Biochemist: The target is a recombinase family protein from Streptomyces.

Target sequence: MAVYVLVTPGQDPAARLAAAQALASQQGWTVVTVTFDTTGPTDPATRPQLARLLGAVTRGDVQAIVAASRTDISPFDDQYLHVLDQLQARGGGLALACDETSL

Starting minibinder: SIGEVRKGLREIFEIAEREGSSLSDLALMLAVFVFRVLKKVPVSESQEVRREIQKILNELAREFGLPVNFEVHYEVDPKTGDPSLTLEVVPRNN

Folding the sequences together gives this model.
């Protein structure tokens, strides 16, 4: 499993990472990768650490991505669904730690 | 300084050992600390500092008897200046 979060520049990633890690711990998942981008809500295709994780899913090094909320991927449906399609095509999955209202 | 970074990293390993923290919790604490260090380093020096941090992490992992290495990936977008980090935990094969 890998944790991925997106923060805006100037924000600290610790709280969002902790939220995703809490879900992984609750489910008994072992997290072997901790990653984040700080670009804010840009197109997911432009994010270097998300791209790295998608490559890891393709190689089979990571089975699924755990994020804090949907906004770590995208607030826009087309972008969000595209990332889900890429994960599914690579045999992976996405889990969200909490509702979109988490700060 | 690198000496202060090494001390900070050692303290995290000591906390994890004392508290019985999981490897996943250790990785999270390390990722946050490493990011906070690297974002303060001039971009031109960031990859050298990253390599030193990775070396220190792997020395500490061995010292604390953990059967893993850490890989640190740190990038700064040259157009926007936005930093990003991945910390990976990998099995040690020797």
């Amino acid at each position: 499993m890998a944790v991925y979060v997106l923060v805006t520049p100037g924000q600290d990633p610790a709280a969002r990472l902790a939220a995703a890690q809490a879900l992984a711990s609750q489910q008994g998942w072992t997290v072997v990768t901790v990653t984040f981008d700080t670009t804010g809500p840009t197109d997911p295709a432009t994010r270097p650490q998300l791209a790295r994780l998608l490559g890891a899913v393709t190689r089979g090094d990571v089975q699924a991505i755990v994020a804090a909320s949907r906004t770590d991927i995208s607030p826009f449906d087309d972008q969000y669904l595209h990332v889900l399609d890429q994960l599914q095509a690579r045999g992976g999955g996405l889990a969200l730690a909490c509702d979109e209202t988490s700060l | 300084s690198i000496g202060e970074v090494r001390k900070g990293l050692r303290e995290i390993f000591e906390i994890a050992e004392r508290e019985g923290s999981s490897l996943s919790d250790l990785a999270l604490m390390l990722a946050v600390f490493v990011f906070r260090v690297l974002k303060k380093v001039p971009v031109s020096e960031s990859q050298e500092v990253r390599r030193e941090i990775q070396k220190i992490l792997n020395e500490l992992a061995r010292e604390f008897g953990l059967p893993v290495n850490f890989e640190v990936h740190y990038e700064v977008d040259p157009k926007t200046g936005d930093p990003s980090l991945t910390l990976e935990v990998v099995p040690r094969n020797n």

None of these binders has been made or assayed, so all structures and outcomes here are predictions.

The first candidate is L85W+E88Q. What happens?

Structural biologist: In the binder's second strand, L85 hydrogen-bonds through its backbone to target T35 and F36 and rests against F36, while E88 touches target T33. The pair is predicted to bind worse. No reliable bound arrangement emerges, so contacts cannot tell us which replacement is responsible.

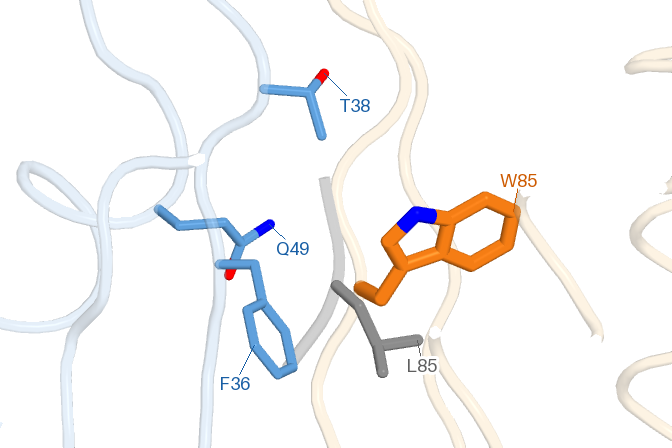
L85W near target F36, T38 and Q49, with the old side chain gray, the new one orange and target residues blue. Here and below, any dashes link polar atoms that lie close in one sampled model; the text goes by what most predictions agree on, which may be fewer bonds.

Biochemist: What about F35Y, in the binder's second helix?

Structural biologist: F35 lies against target P13, F36 and T38. Tyrosine comes out ahead in the prediction and joins the parent sequence, on which the next candidate is built. Its ring still meets P13 and F36. The added hydroxyl shows no hydrogen bond to the target, leaving the gain unexplained.

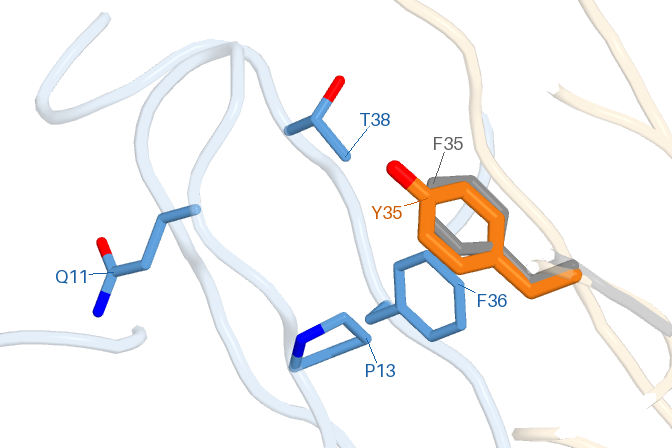
F35Y beside target Q11, P13, F36 and T38.

Biochemist: How does Q54E+H73F+P83G+V89I fare?

Structural biologist: Binder Q54 has no lasting target contact, H73 touches and hydrogen-bonds to target R52, and P83 and V89 contact target T38 and V32, respectively, through both packing and backbone hydrogen bonds. This candidate is predicted to bind better, and all four replacements carry forward.

E54 still has no steady partner, F73 leans on R52 without the hydrogen bond, G83 keeps only the backbone bond, and I89 preserves valine's contacts. Binder D82 also reaches target P9. Glycine may let the strand settle more easily, but no single replacement can be credited.

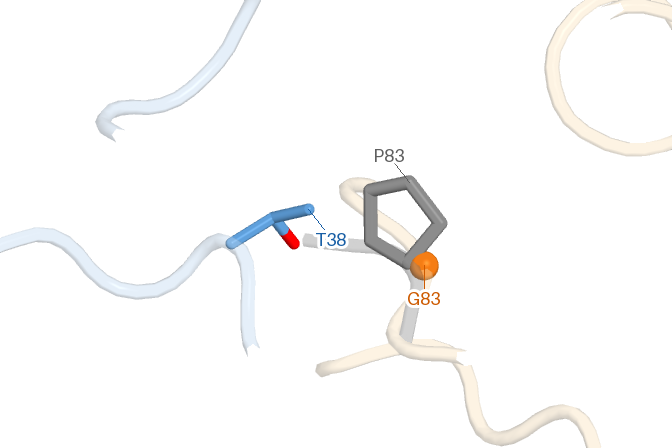
P83G next to target T38.

Biochemist: And A31L, in the second helix?

Structural biologist: Alanine's methyl group touches target V34. Leucine scores below the parent sequence and is dropped. It reaches target L17, V34 and F36, while binder S24 switches its hydrogen bond from the target V31 backbone to Q21. Perhaps the extra bulk shifts the helix in this setting.

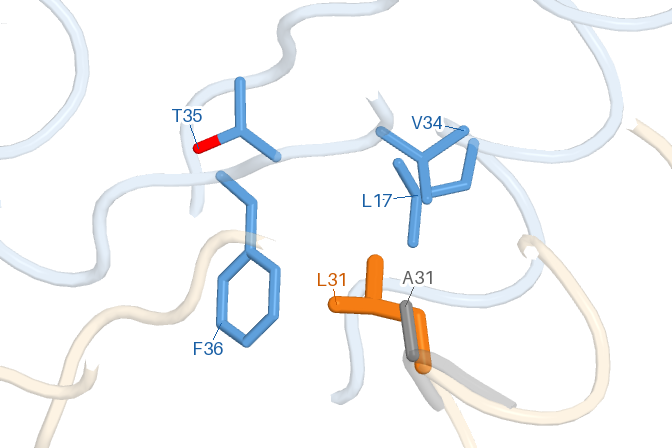
A31L among target L17, V34, T35 and F36.

Biochemist: What does F73Y+L87W do?

Structural biologist: F73 sits against target R52, and L87 pairs backbone to backbone with target V34. The combination is predicted to weaken binding greatly, and it yields no dependable model of the complex. A bulky tryptophan might disrupt strand pairing, though its effect cannot be separated from tyrosine's.

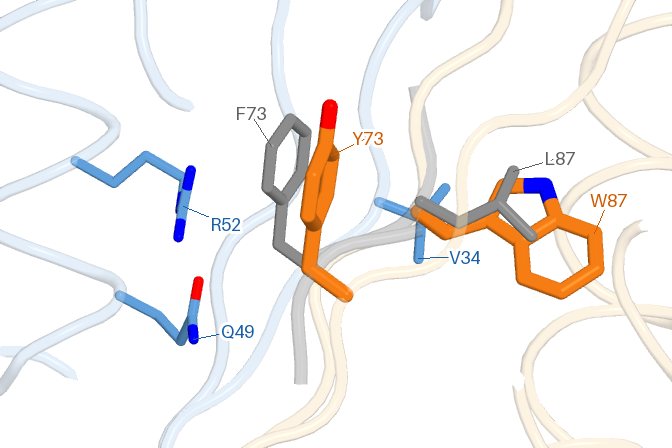
L87W and F73Y with target V34, Q49 and R52.

Biochemist: Where does Y35W+E75D land?

Structural biologist: In the current parent sequence, Y35 contacts target P13, F36 and T38, while E75 only grazes target P48, Q49 and R52. The candidate is superior by the score, and both replacements stay.

W35 covers the same residues plus target D12. D75 packs against P48, hydrogen-bonds to Q49 and forms a salt bridge with R52. The broader ring plausibly covers more surface, and the shorter acid may place its charge better. Either or both could account for the gain.

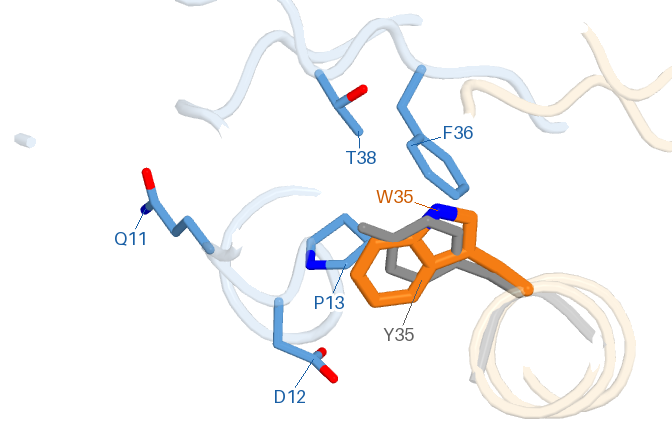
Y35W alongside target Q11, D12, P13, F36 and T38.

Biochemist: Next is A27E+D82V+S84M+E88Q. What do those positions contribute?

Structural biologist: A27 brushes target V34, D82 meets target P9, and E88 meets target T33. S84 contacts target D37 and Q49, hydrogen-bonding to the latter. Together the replacements come out far behind in the prediction.

E27 now lies along target V32, T33 and V34, V82 adds target T38, and Q88 makes only faint contact. M84 touches more of the target but loses the Q49 bond, and binder W35 loses T38. Placing a charge beside valines and removing serine's hydroxyl are both plausible costs.

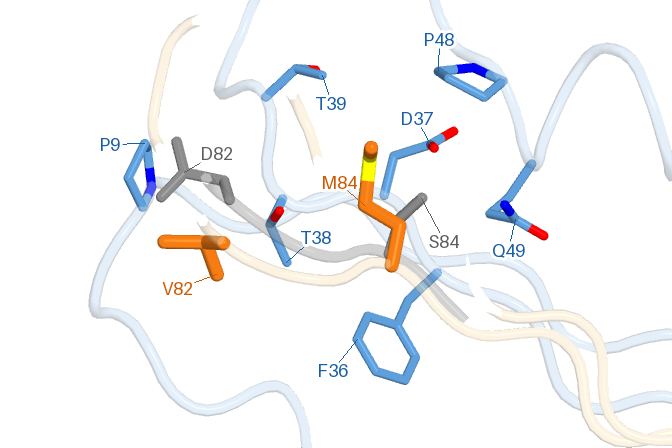
S84M and D82V with target P9, F36, D37, T38, T39, P48 and Q49.

Biochemist: Does V32I change anything?

Structural biologist: Binder V32 rests on target A14. Isoleucine scores about level with the parent sequence, so valine stays. The extra carbon reaches target L17, and the backbone of binder S24 bonds to target Q21. There seems to be room for isoleucine, but little reward.

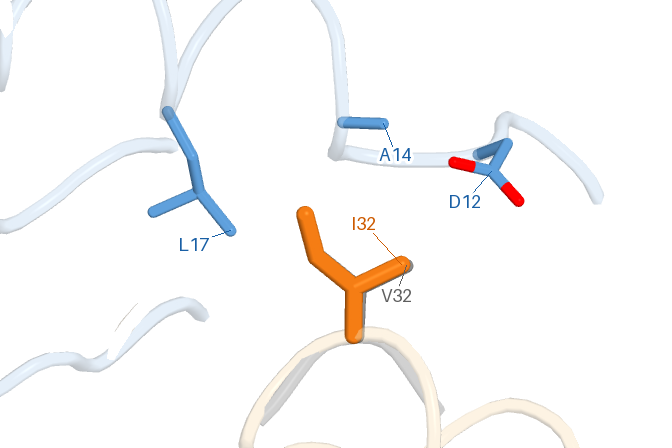
V32I near target D12, A14 and L17.

Biochemist: How about L28V+K39E+G83K+I89M?

Structural biologist: L28 spans target L17 and Q21, K39 has no stable target partner, G83 bonds through its backbone to target T38, and I89 pairs with and touches target V32. This set is predicted to bind much worse.

V28 no longer reaches L17. E39 remains unengaged, K83 bonds to T38 through its backbone, and M89 keeps the V32 contacts. Elsewhere, binder D75 loses its salt bridge to target R52. That loss and the reduced hydrophobic packing may both matter, but the four effects are entangled.

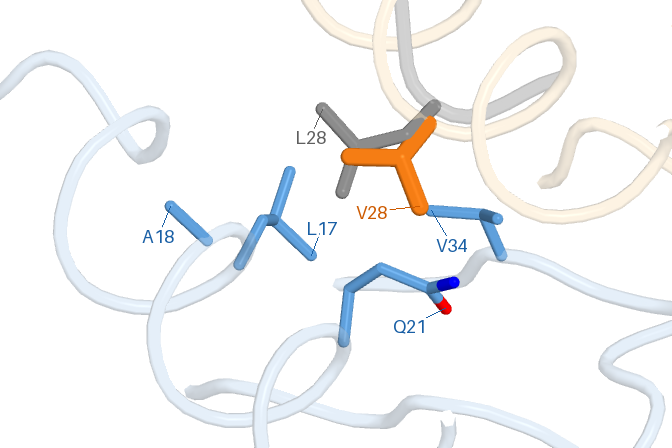
L28V facing target L17, A18, Q21 and V34.

Biochemist: What does A31L do now that the parent sequence carries W35 and D75?

Structural biologist: A31 still touches only target V34. The replacement is predicted to weaken binding and is set aside. Leucine again adds target L17 and F36, but binder S24 trades its bond to target V31 for one to Q21, and W35 loses target T38. Fitting leucine in may disturb the rest of the helix.

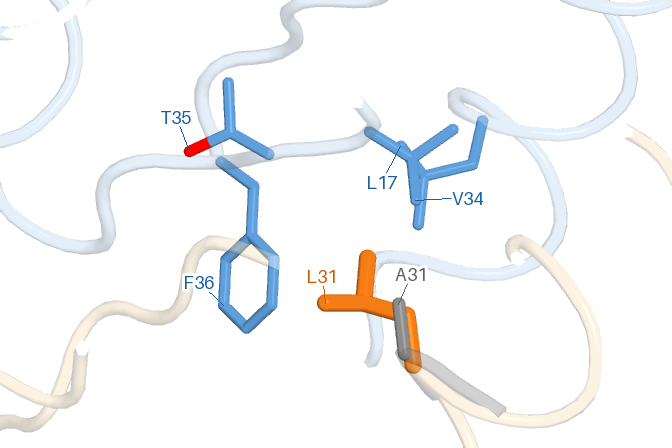
A31L with target L17, V34, T35 and F36.

Biochemist: And L85P, in the second strand?

Structural biologist: L85 lies against target F36, with backbone hydrogen bonds to target T35 and F36. Proline is predicted to strengthen binding and enters the parent sequence.

It keeps the T35 bond and the F36 packing but loses the F36 backbone bond, consistent with proline having no amide hydrogen. Binder S84 gains a backbone bond to target Q49, while S24 switches its bond to target Q21. The compact, rigid ring may hold the strand in a shape that compensates for the lost bond.

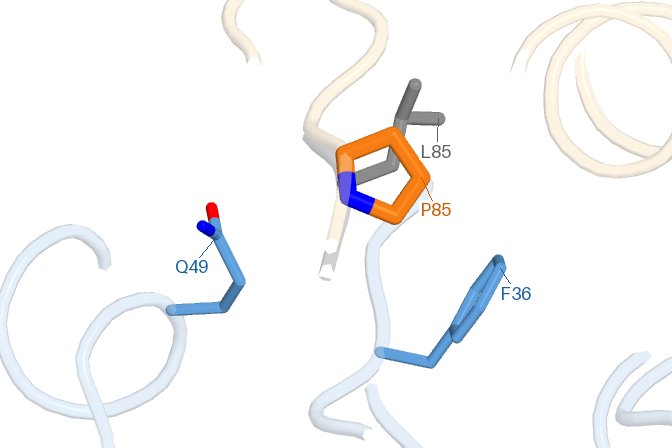
L85P beside target F36 and Q49.

Biochemist: What comes of S22G+A27Q+A31I+P85R?

Structural biologist: S22, in a loop, skims target Q21. A27 lightly touches target V34, A31 packs against it, and P85 engages target T35 and F36. The candidate is far inferior by the score. It has no trustworthy placement on the target, so the cause is uncertain, although a long, charged arginine could be a poor match for F36.

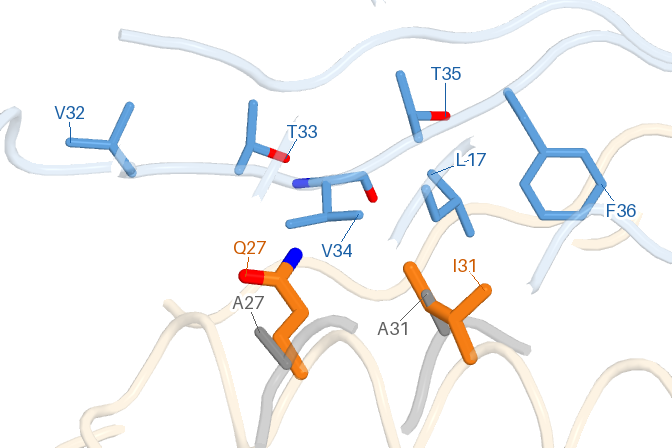
A31I and A27Q near target L17, V32, T33, V34, T35 and F36.

Biochemist: What is the effect of D82Q alone?

Structural biologist: D82 touches target P9. Predicted binding is essentially unchanged, and aspartate remains. Glutamine gives up P9 and only just reaches target T38, suggesting that neither the P9 contact nor the negative charge matters much here.

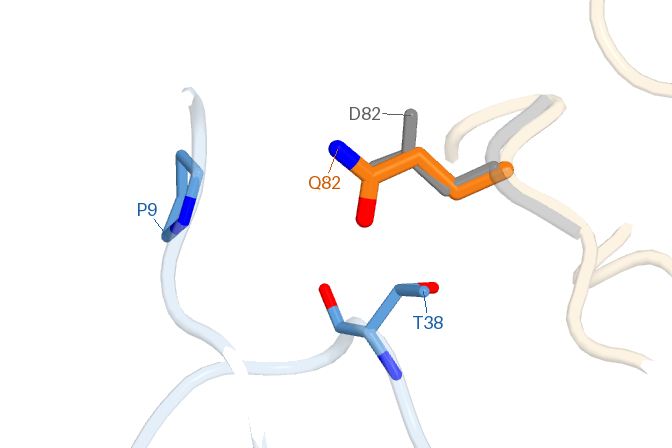
D82Q with target P9 and T38.

Biochemist: How does A31L fare in the parent sequence containing P85?

Structural biologist: Alanine's sole partner is still target V34. This time leucine scores above the parent sequence and is kept. It contacts target L17, V34, T35 and F36, and binder L87 now packs against V34 too.

The only sequence difference from the previous A31L candidate is L85P, so leucine's value depends on position 85. Both residues touch target F36. A reasonable inference is that two leucines crowd that patch, whereas the smaller proline leaves room for L31.

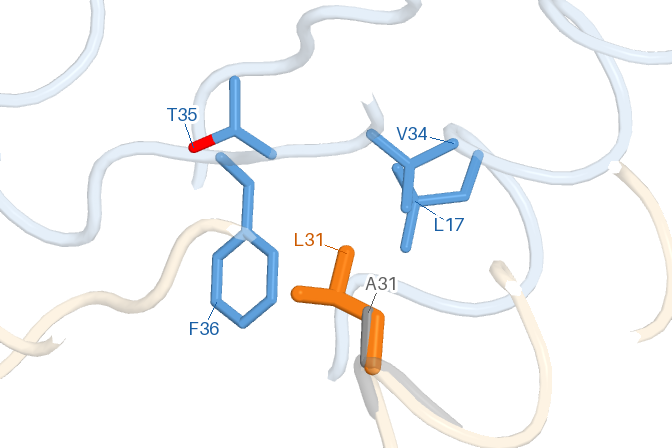
A31L shown against target L17, V34, T35 and F36.

Biochemist: What happens with S84A?

Structural biologist: S84 touches target D37 and Q49, bonding to Q49 through both side chain and backbone. Alanine comes out behind in the prediction. It contacts only target F36, and binder W35 and G83 both lose their contacts with target T38. Serine's hydroxyl probably helps position this whole stretch.

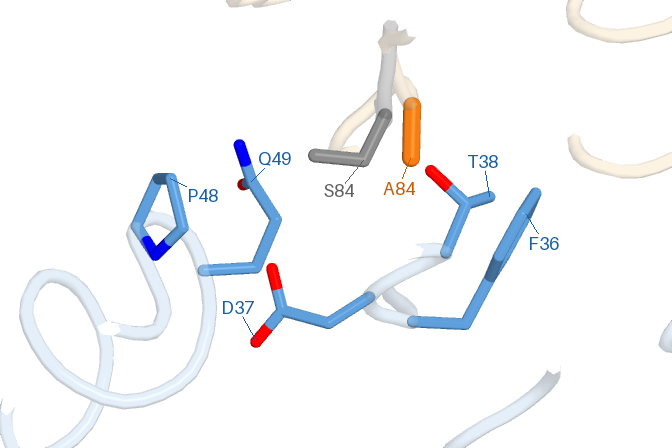
S84A among target F36, D37, T38, P48 and Q49.

Biochemist: And L31F+E88I?

Structural biologist: L31 nestles among target L17, V34, T35 and F36, and E88 rests on target T33. The pair scores far below the parent sequence. F31 touches the same residues as leucine, I88 scarcely reaches target V32 and T33, and binder W35 and G83 lose target T38. The rigid ring may push the helix outward, but the replacement at 88 could also be responsible.

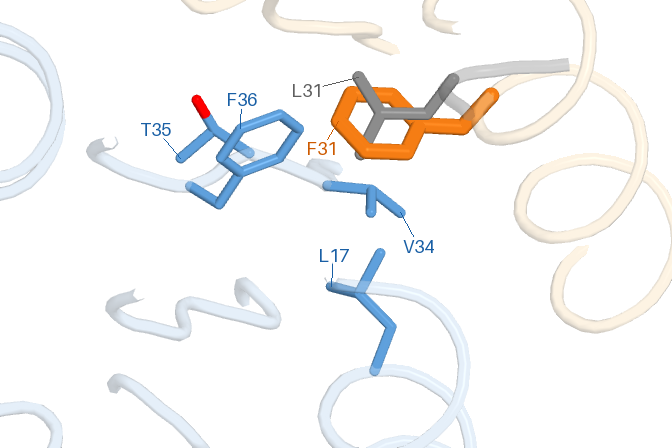
L31F near target L17, V34, T35 and F36.

Biochemist: Which design is best overall?

Structural biologist: The one carrying A31L+F35W+Q54E+H73F+E75D+P83G+L85P+V89I. It is predicted to bind far better than the starting minibinder, and its interface is modelled with confidence.

Final sequence: SIGEVRKGLREIFEIAEREGSSLSDLALMLLVFVWRVLKKVPVSESQEVRREIEKILNELAREFGLPVNFEVFYDVDPKTGDGSPTLEIVPRNN

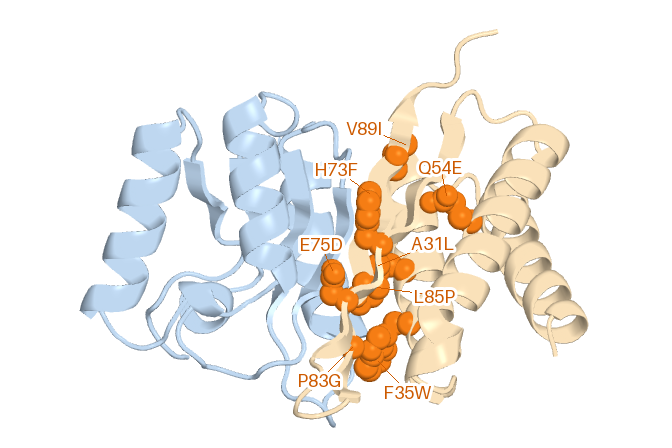
The whole final complex, with the target pale blue, the binder pale orange and side chains that differ from the start as orange spheres.

Biochemist: So what does this target want from a binder?

Structural biologist: The predictions favor a strand hydrogen-bonded along target V32 to T38, beside a helix that covers the neighboring hydrophobic surface. On that helix, they favor leucine at 28 against target L17, valine or isoleucine at 32, and a large aromatic at 35 over target P13 and F36. Leucine at 31 helps only once proline occupies 85.

Around target Q49 and R52, they favor short polar side chains, serine at 84 and aspartate at 75, with F73 against the arginine. Support for W35, F73, D75, G83 and I89 comes only from grouped replacements. Binder R36 forms a salt bridge with target D12, and T86 bonds to target T35 and Q49, but neither position is varied.

The predictions argue against removing the hydroxyl at 84. More tentatively, because these come in combinations, they disfavor tryptophan or arginine at 85, tryptophan at 87, phenylalanine or isoleucine at 31, valine at 28, long polar residues at 27, and replacing E88. Touching more of the target is not enough: a larger side chain seems to help only when its neighbors can accommodate it.